Q: How can a binder cover a mostly helical surface where oily side chains sit among hydroxyls and acids? That is the problem this site poses for a nanobody. The target is a BFN domain-containing protein from Bacillota.

Target sequence: MRISLLSIEGKTYPLVFSLNAAEQIEDEYIPVTKMVDCLLEPEKFKKNSISLVKDIVYIMICEGIRYCTRKEIKQQDGKELILDIPDKESLYEDIGYEDSGILTEAMYSTLVKSKKKESTTK

Starting nanobody: QGQLVESGGGLVQPGGSLRLSCADAGDISKAIFMAWYRQAPGKERELVARIFEESSIYYADFVKGRFTISRDNAKSTLYLQMNSLKPEDTAMYYCARRDFGWGSELYWGQGTRVTVSA

The two are predicted to dock like this:
Amino acid sequence: MRISLLSIEGKTYPLVFSLNAAEQIEDEYIPVTKMVDCLLEPEKFKKNSISLVKDIVYIMICEGIRYCTRKEIKQQDGKELILDIPDKESLYEDIGYEDSGILTEAMYSTLVKSKKKESTTK
Amino acid sequence: QGQLVESGGGLVQPGGSLRLSCADAGDISKAIFMAWYRQAPGKERELVARIFEESSIYYADFVKGRFTISRDNAKSTLYLQMNSLKPEDTAMYYCARRDFGWGSELYWGQGTRVTVSA
């Protein structure tokens, strides 16, 4: 399972896009096929886009923590992982509006970074 | 913001080639995508190509196979290699960028003119 990272104020959280995460997002929020569109065309997602991204990222963090706990993964890329599931409200208290890019980028990387990099030439 | 500067336009014969450049004062690795648009006289601006942060690429149907979008993150520069140019490719070409974050808007350079005529 690919693990993406989000660092907030020196705390590093794992993000995972498992089938369980995808099912929960579709049941509670939006179809999986619409999640990237939320990031590419935010103007089409009215005032709910902030709440939607926060909720989706929180689900991915919780799945990341559960996955890393089960697999005994305590660090990645030289960073210690937070493995206690955070309170959702407290998680985002330290992110200012001007820092919203770290959240949307983490969501994007978790959703689309399944491709192998094409930097390897043929 | 408003720091995109296009260059490389000019007059070229049908079948010729041009390479457009878009210099960005900011860090282009922060963009969710960068893109080229074009606008011919009397027409609406239209998407030509888009390159995403993870390097996937979209081409509009009319340019597939003739143009190649690329970027150099170290030089903060976006490119459009244009081959097999046709008179209908005559337009002002604009570089565009969208950043991650809420309320981010697509923003544009001033454009570079491409004229394809015999």

A: It has to bury the oily parts without stranding the polar ones. Every structure and outcome here is computed, and none is confirmed by experiment. Numbering is sequential along each chain, not by an antibody scheme, and each round is compared with the parent, the best design so far.

Q: Following Glu54→Asp, Ser56→Lys and Gly101→Ala, how does the binder compare with the parent?

A: Binder Glu54 hydrogen-bonds to target Tyr108 and rests against it and Val112. Binder Ser56 grazes target Lys115, and the binder's Gly101 backbone bonds to target Thr104. Predicted binding is far worse. No reliable pose emerges, so the shorter acid, new charge and added methyl all remain suspects.

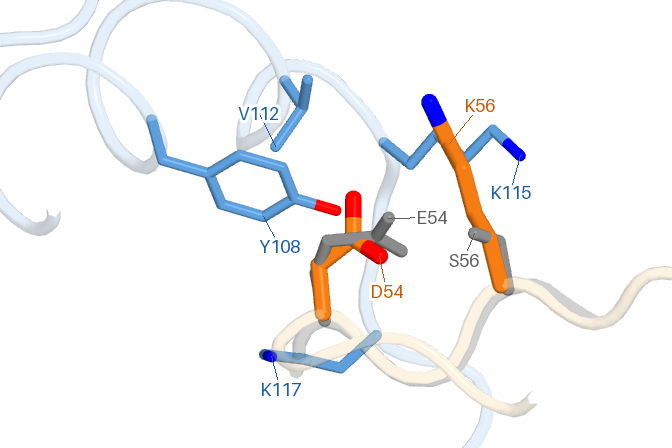
Glu54→Asp and Ser56→Lys laid onto the parent's pose, with old side chains gray, new ones orange, and target Tyr108, Val112, Lys115 and Lys117 blue. Only one of the repeated predictions is pictured each time, with dashes for its possible hydrogen bonds; the text goes by what most predictions agree on, which may be fewer bonds.

Q: Tell me what Ser29→Ile, Phe100→Tyr and Ser104→Tyr do to affinity.

A: Neither serine has a steady contact, while binder Phe100 lies across target Gly101, Thr104, Glu105 and Tyr108. The mutations sharply lower predicted affinity, leaving the placement uncertain. A hydroxyl on that closely packed ring may fit poorly, though the bulk replacing either serine could also interfere.

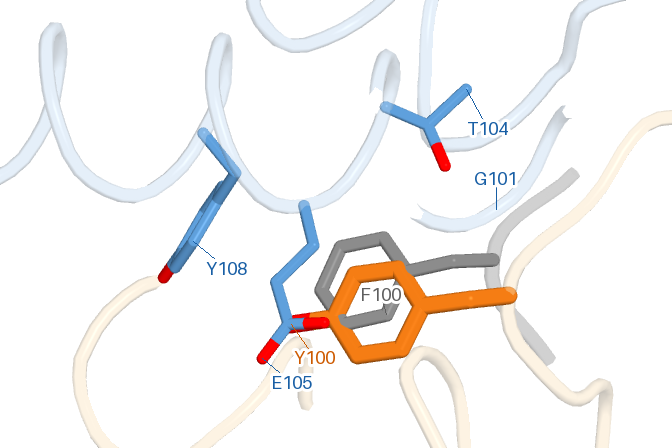
Phe100→Tyr beside target Gly101, Thr104, Glu105 and Tyr108.

Q: How would Phe52→Trp, Phe100→Gly and Gly101→Asp change the interaction?

A: Binder Phe52 touches target Leu40, and the other two, in CDR3, meet the helix around target Thr104. The interaction is expected to weaken greatly, with no dependable pose. Removing a ring plausibly empties part of the interface, but its effect cannot be separated from the others.

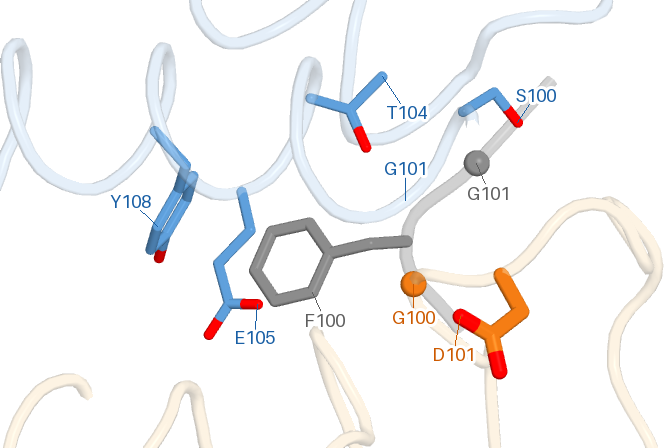
Phe100→Gly and Gly101→Asp laid onto the parent's pose near target Thr104, Glu105 and Tyr108.

Q: I'm worried Glu53→Lys, Arg98→Glu and Phe100→Gly might wreck binding. Should I be?

A: Binder Glu53 sits near the like-charged target Glu105. Binder Arg98 salt-bridges to target Glu43 and hydrogen-bonds to the target's Leu40 backbone, while the phenylalanine covers its helix. Yes, binding is predicted to worsen greatly. The pose is unresolved, but an acid facing target Glu43 would probably be repelled, adding to the loss of the ring.

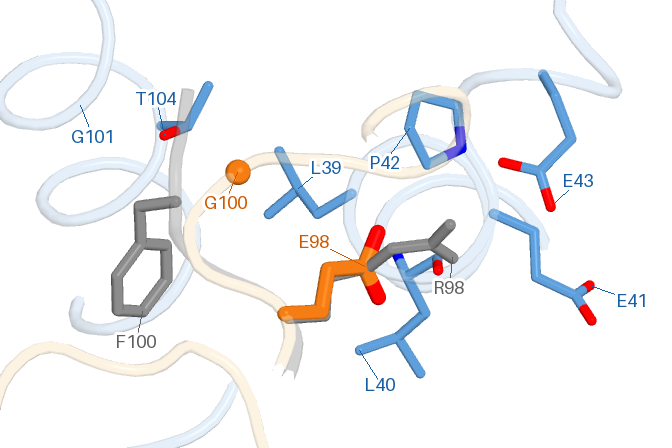
Phe100→Gly and Arg98→Glu laid onto the parent's pose near target Leu40, Glu43 and Thr104.

Q: With Phe33→Asp, Gly103→Glu and Ser104→Leu, how does the binder compare?

A: Binder Phe33 leans on target Leu40, the glycine brushes target Tyr97, and the serine has no regular partner. Modelled binding is far worse, with no clear placement. Trading an aromatic ring for a charge beside leucine is one plausible cause.

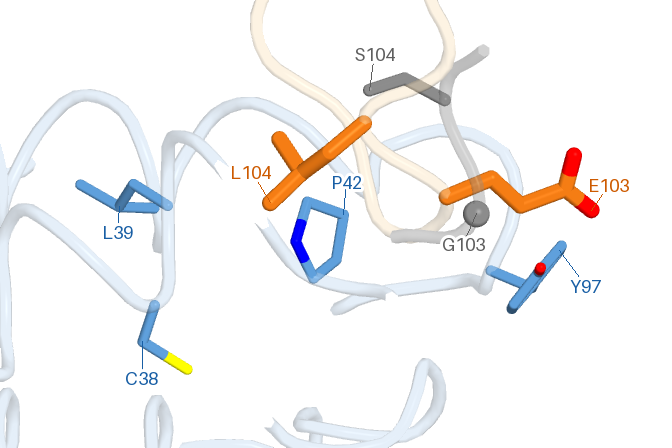
Ser104→Leu and Gly103→Glu with target Cys38, Leu39, Pro42 and Tyr97.

Q: What does Glu53→Ser alone do to affinity?

A: This removes the acid near target Glu105. Predicted affinity is about unchanged, and the parent stays. The serine just reaches target Tyr108, and binder Trp102 picks up target Ser49. Apparently the repulsion costs little, or serine gives up as much as it relieves.

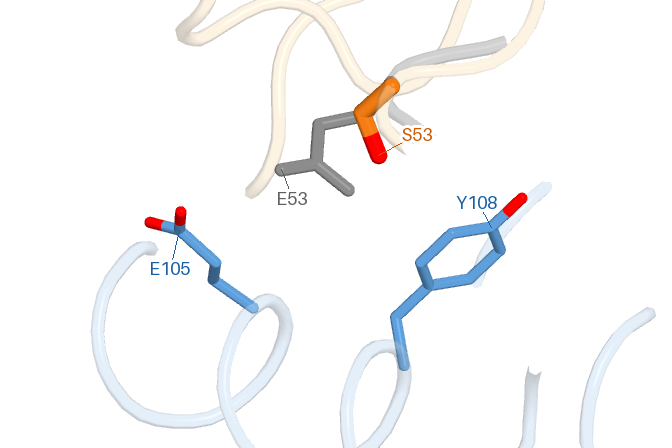
Glu53→Ser beside target Glu105 and Tyr108.

Q: How would Phe52→Tyr and Trp102→Arg change the interaction?

A: The phenylalanine meets target Leu40. The tryptophan nestles among target Ile50, Val53, Tyr97, Ser100, Leu103 and Thr104, also hydrogen-bonding to that serine. The pair is predicted to weaken the interaction severely, and no trustworthy pose remains. Arginine's charge probably suits this largely oily pocket badly, although the new tyrosine may contribute.

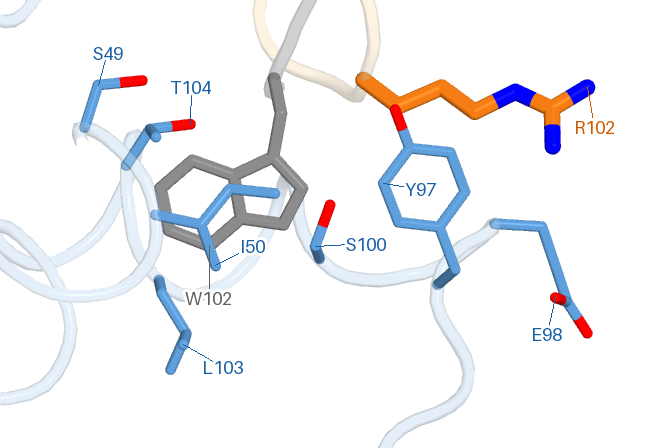
Trp102→Arg among target Ile50, Tyr97, Ser100 and Leu103.

Q: Should I worry about Trp102→Thr by itself?

A: It replaces the same pocket-filling rings. Yes, binding is predicted to worsen, so the starting design remains the parent. The new contacts are uncertain, but threonine may offer too little nonpolar surface for target Ile50 and Val53.

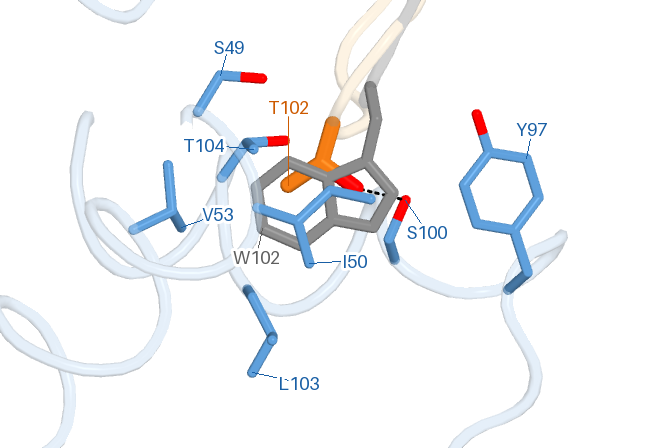
Trp102→Thr among target Ile50, Val53, Tyr97 and Ser100.

Q: Following Trp102→Ile and Gly103→Asp, how does binding compare?

A: The tryptophan occupies that pocket, and the glycine only skims target Tyr97. This variant is predicted to bind better and becomes the parent. Binder Ile102 contacts target Ser49, Ile50, Val53 and Ser100, keeping the backbone bond to the last. Binder Asp103 hydrogen-bonds to target Ser49, and binder Arg98 gains contact with target Pro42. A compact oily group with a polar bond alongside seems to suit the pocket, though neither mutation can take sole credit.

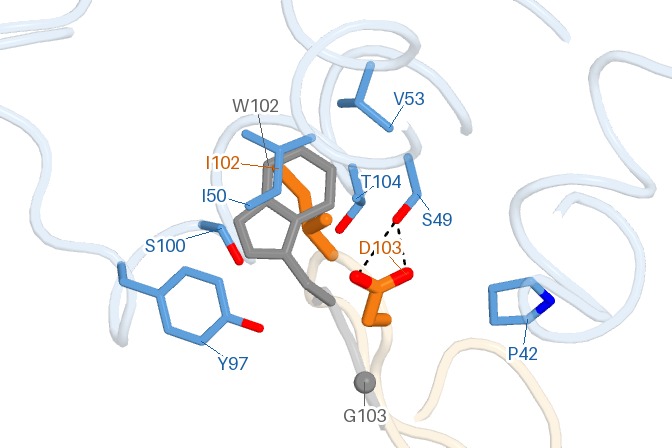
Trp102→Ile and Gly103→Asp with target Pro42, Ser49, Ile50, Val53 and Ser100.

Q: Tell me what Phe52→Leu does to affinity.

A: This CDR2 ring rests on target Leu40. The mutation raises predicted affinity and is carried forward. Leucine keeps that contact, while binder Glu53 now packs against target Tyr108 and binder Glu54 adds a backbone hydrogen bond to it. The smaller side chain may let the loop settle closer to the tyrosine.

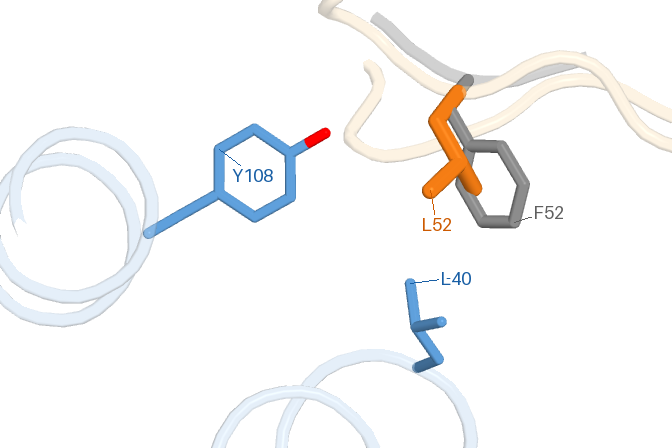
Phe52→Leu with target Leu40 and Tyr108.

Q: How would Phe100→Pro and Asp103→Gly change the interaction?

A: The phenylalanine covers the target helix from Gly101 to Tyr108, and the aspartate bonds to target Ser49. The modelled interaction is far weaker, without a credible pose. Proline removes the flat aromatic face and constrains the backbone, while glycine has no side chain to offer the serine. Either change could unseat CDR3.

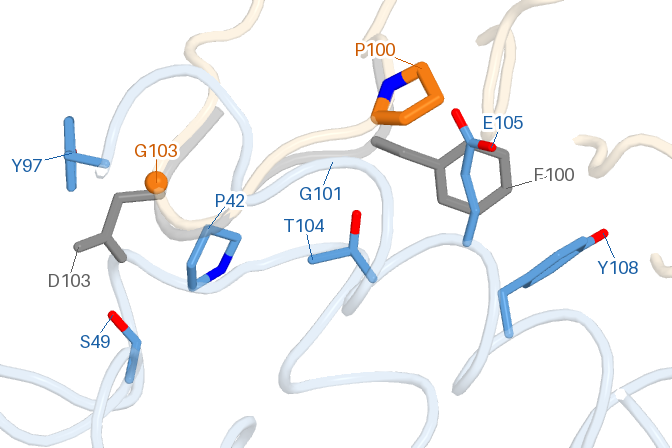
Phe100→Pro and Asp103→Gly with target Ser49, Thr104, Glu105 and Tyr108.

Q: Might Ile32→Phe, Glu53→Ile and Tyr59→Gln wreck binding?

A: Binder Ile32, in CDR1, touches target Leu39, Leu40 and Tyr108. The glutamate also meets that tyrosine, while binder Tyr59 has no steady contact. No, the set is expected to enhance binding, and all three enter the parent. Binder Phe32 and Ile53 keep their predecessors' partners, and Gln59 still has none. Binder Glu54 loses its backbone bond and its contact with target Val112. Better nonpolar coverage of target Tyr108 may outweigh those losses, but the contacts alone don't explain the gain.

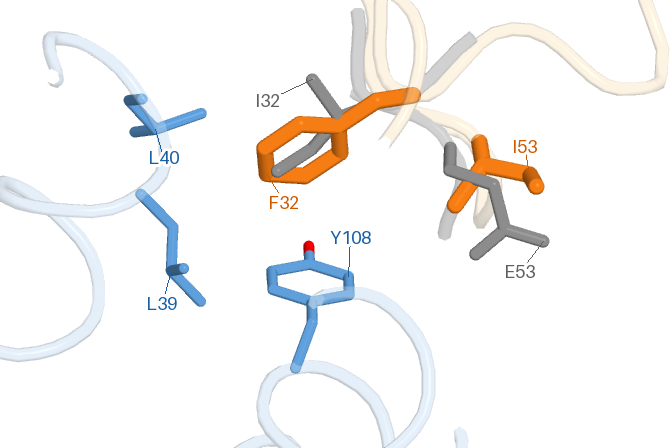
Ile32→Phe and Glu53→Ile with target Leu39, Leu40 and Tyr108.

Q: After Arg98→Tyr and Ile102→Trp, how does the binder compare with the parent?

A: The arginine engages target Glu43, Pro42 and the Leu40 backbone, and the isoleucine sits in the pocket by target Ile50. Predicted binding is far worse. Binder Tyr98 keeps only the proline contact. The tryptophan reaches target Tyr97 and Leu103, while binder Asp103 trades its bond to target Ser49 for contact with Tyr97. Since the pocket accommodates tryptophan in the starting design, the lost polar bonds seem a likelier cause than simple overcrowding.

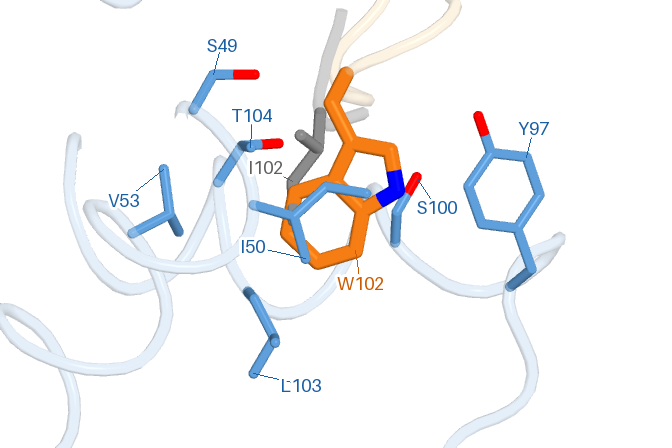
Ile102→Trp among target Ser49, Ile50, Val53, Tyr97, Ser100 and Leu103.

Q: What do Phe32→Thr, Ile102→Thr and Ser104→Asn do to affinity?

A: The ring spans target Leu39, Leu40 and Tyr108, the isoleucine meets target Ile50 and Val53, and the serine grazes target Pro42. Computed affinity drops steeply, and the placement is unclear. Small polar threonines probably leave both oily patches poorly covered, though the asparagine's share is unknown.

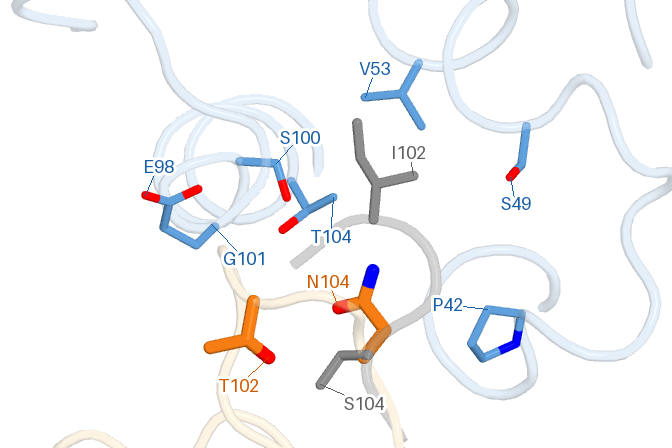
Ile102→Thr and Ser104→Asn laid onto the parent's pose near target Pro42, Ser49, Val53 and Ser100.

Q: How would Phe32→Trp alone change the interaction?

A: It enlarges the side chain lying against target Leu39, Leu40 and Tyr108. The interaction is predicted to weaken, so phenylalanine stays. Tryptophan reaches the same partners, but binder Leu52 loses touch with target Tyr108. The extra bulk may push the neighboring loop away.

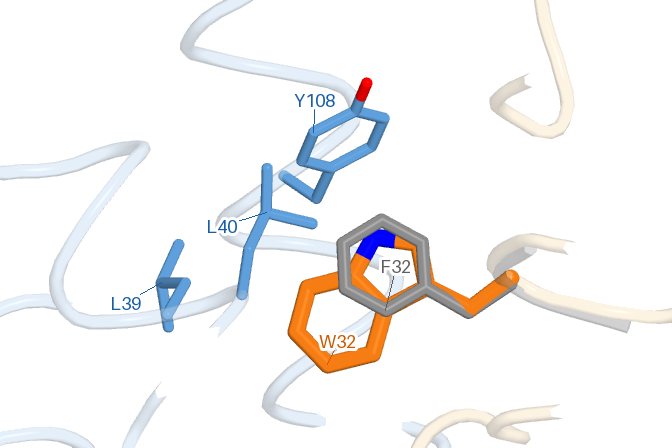
Phe32→Trp beside target Leu39, Leu40 and Tyr108.

Q: Should I be concerned about Ile53→Asp and Phe100→Leu?

A: Both old side chains rest on target Tyr108, and the ring also covers target Gly101, Thr104 and Glu105. Yes, binding is expected to worsen greatly. Leucine keeps the other helix contacts but misses the tyrosine, and aspartate merely brushes target Lys115. Binder Glu54 also loses its hold on target Tyr108, although binder Arg50 gains contact with target Leu40. Together the mutations seem to dismantle the cluster around the tyrosine.

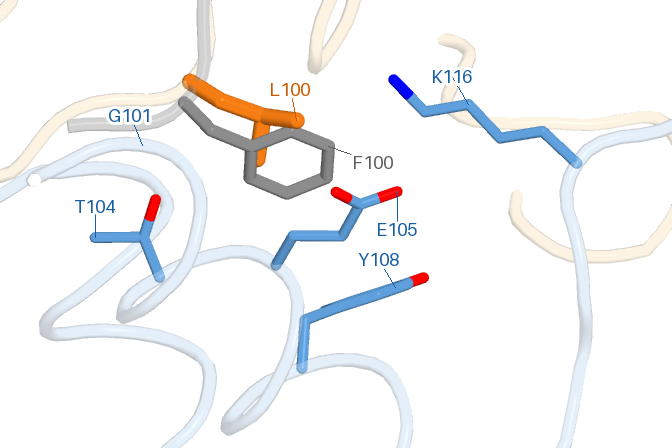
Phe100→Leu beside target Gly101, Thr104, Glu105 and Tyr108.

Q: Following Phe32→Met, Leu52→Phe and Glu54→Thr, how does binding compare?

A: All three old residues touch target Tyr108, the glutamate with a hydrogen bond, and the first two also meet target Leu40. Modelled binding is far worse. Methionine retains target Leu39 and Leu40, and phenylalanine retains Leu40, but both leave the tyrosine. Threonine only skims it and target Val112. Covering the leucines apparently cannot compensate for uncovering that ring.

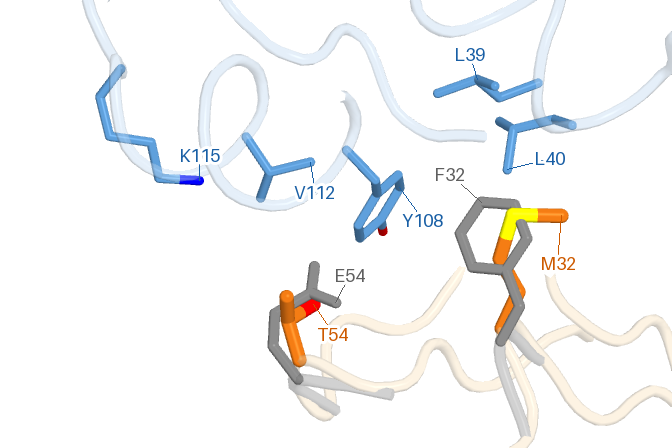
Phe32→Met and Glu54→Thr with target Leu39, Leu40, Tyr108 and Val112.

Q: Tell me what Phe100→Gly and Ile102→Trp do to affinity.

A: The phenylalanine lies along the helix bearing target Thr104 and Tyr108, and the isoleucine occupies the adjoining pocket. Predicted affinity falls sharply, with no settled pose. More bulk in the pocket probably cannot replace the ring on the helix, and glycine may also loosen the loop.

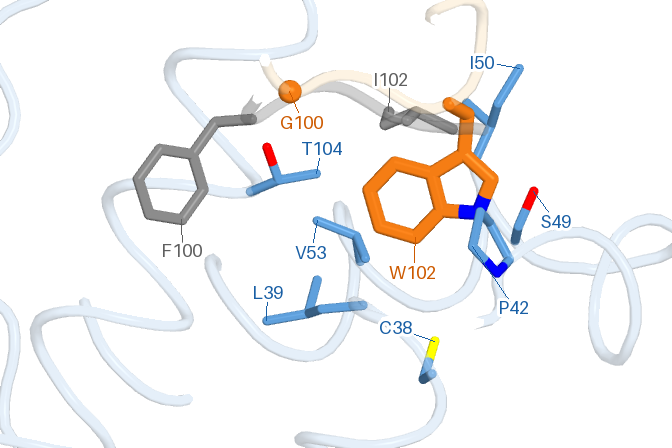
Ile102→Trp and Phe100→Gly with target Pro42, Ser49, Ile50, Val53 and Thr104.

Q: Which design ranks best overall?

A: The one carrying Ile32→Phe, Phe52→Leu, Glu53→Ile, Tyr59→Gln, Trp102→Ile and Gly103→Asp. It is predicted to bind far better than the start, and its interface is modelled with confidence.

Final nanobody: QGQLVESGGGLVQPGGSLRLSCADAGDISKAFFMAWYRQAPGKERELVARILIESSIYQADFVKGRFTISRDNAKSTLYLQMNSLKPEDTAMYYCARRDFGIDSELYWGQGTRVTVSA

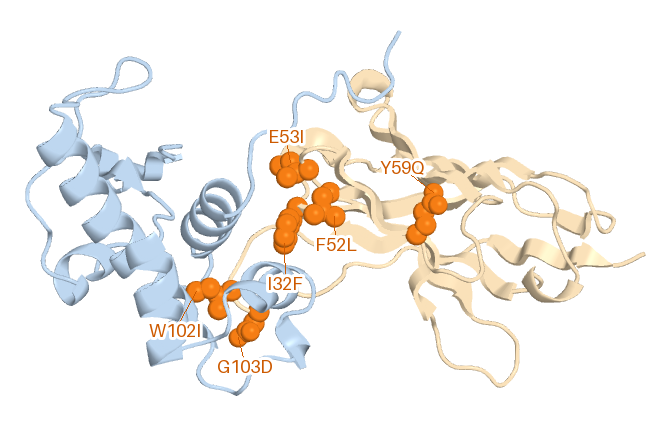
The whole final complex, with the target pale blue, the binder pale orange and side chains that differ from the start as orange spheres.

Q: What does this target want from a binder?

A: The predictions favor a snug nonpolar cover over target Leu39, Leu40 and Tyr108. On the binder, that means phenylalanine at 32 and 33, leucine at 52 and isoleucine at 53, with Glu54 hydrogen-bonding to the tyrosine. Size matters, since phenylalanine ranks above tryptophan at 32 and leucine above phenylalanine at 52.

In the binder's CDR3, they favor Arg98 to pair with target Glu43, phenylalanine at 100 against the helix, and glycine at 101 for the backbone bond to target Thor104. The pocket is best served by binder Ile102 together with Asp103, which bonds to target Ser49.

They argue against charges or small polar groups on the oily patches, giving up the arginine's bonds, and uncovering target Tyr108. Every variant replacing binder Phe100 ranks far worse, though always with other mutations alongside. Most of these preferences likewise rest on grouped mutations, so they are firmer for the combination than for any single residue.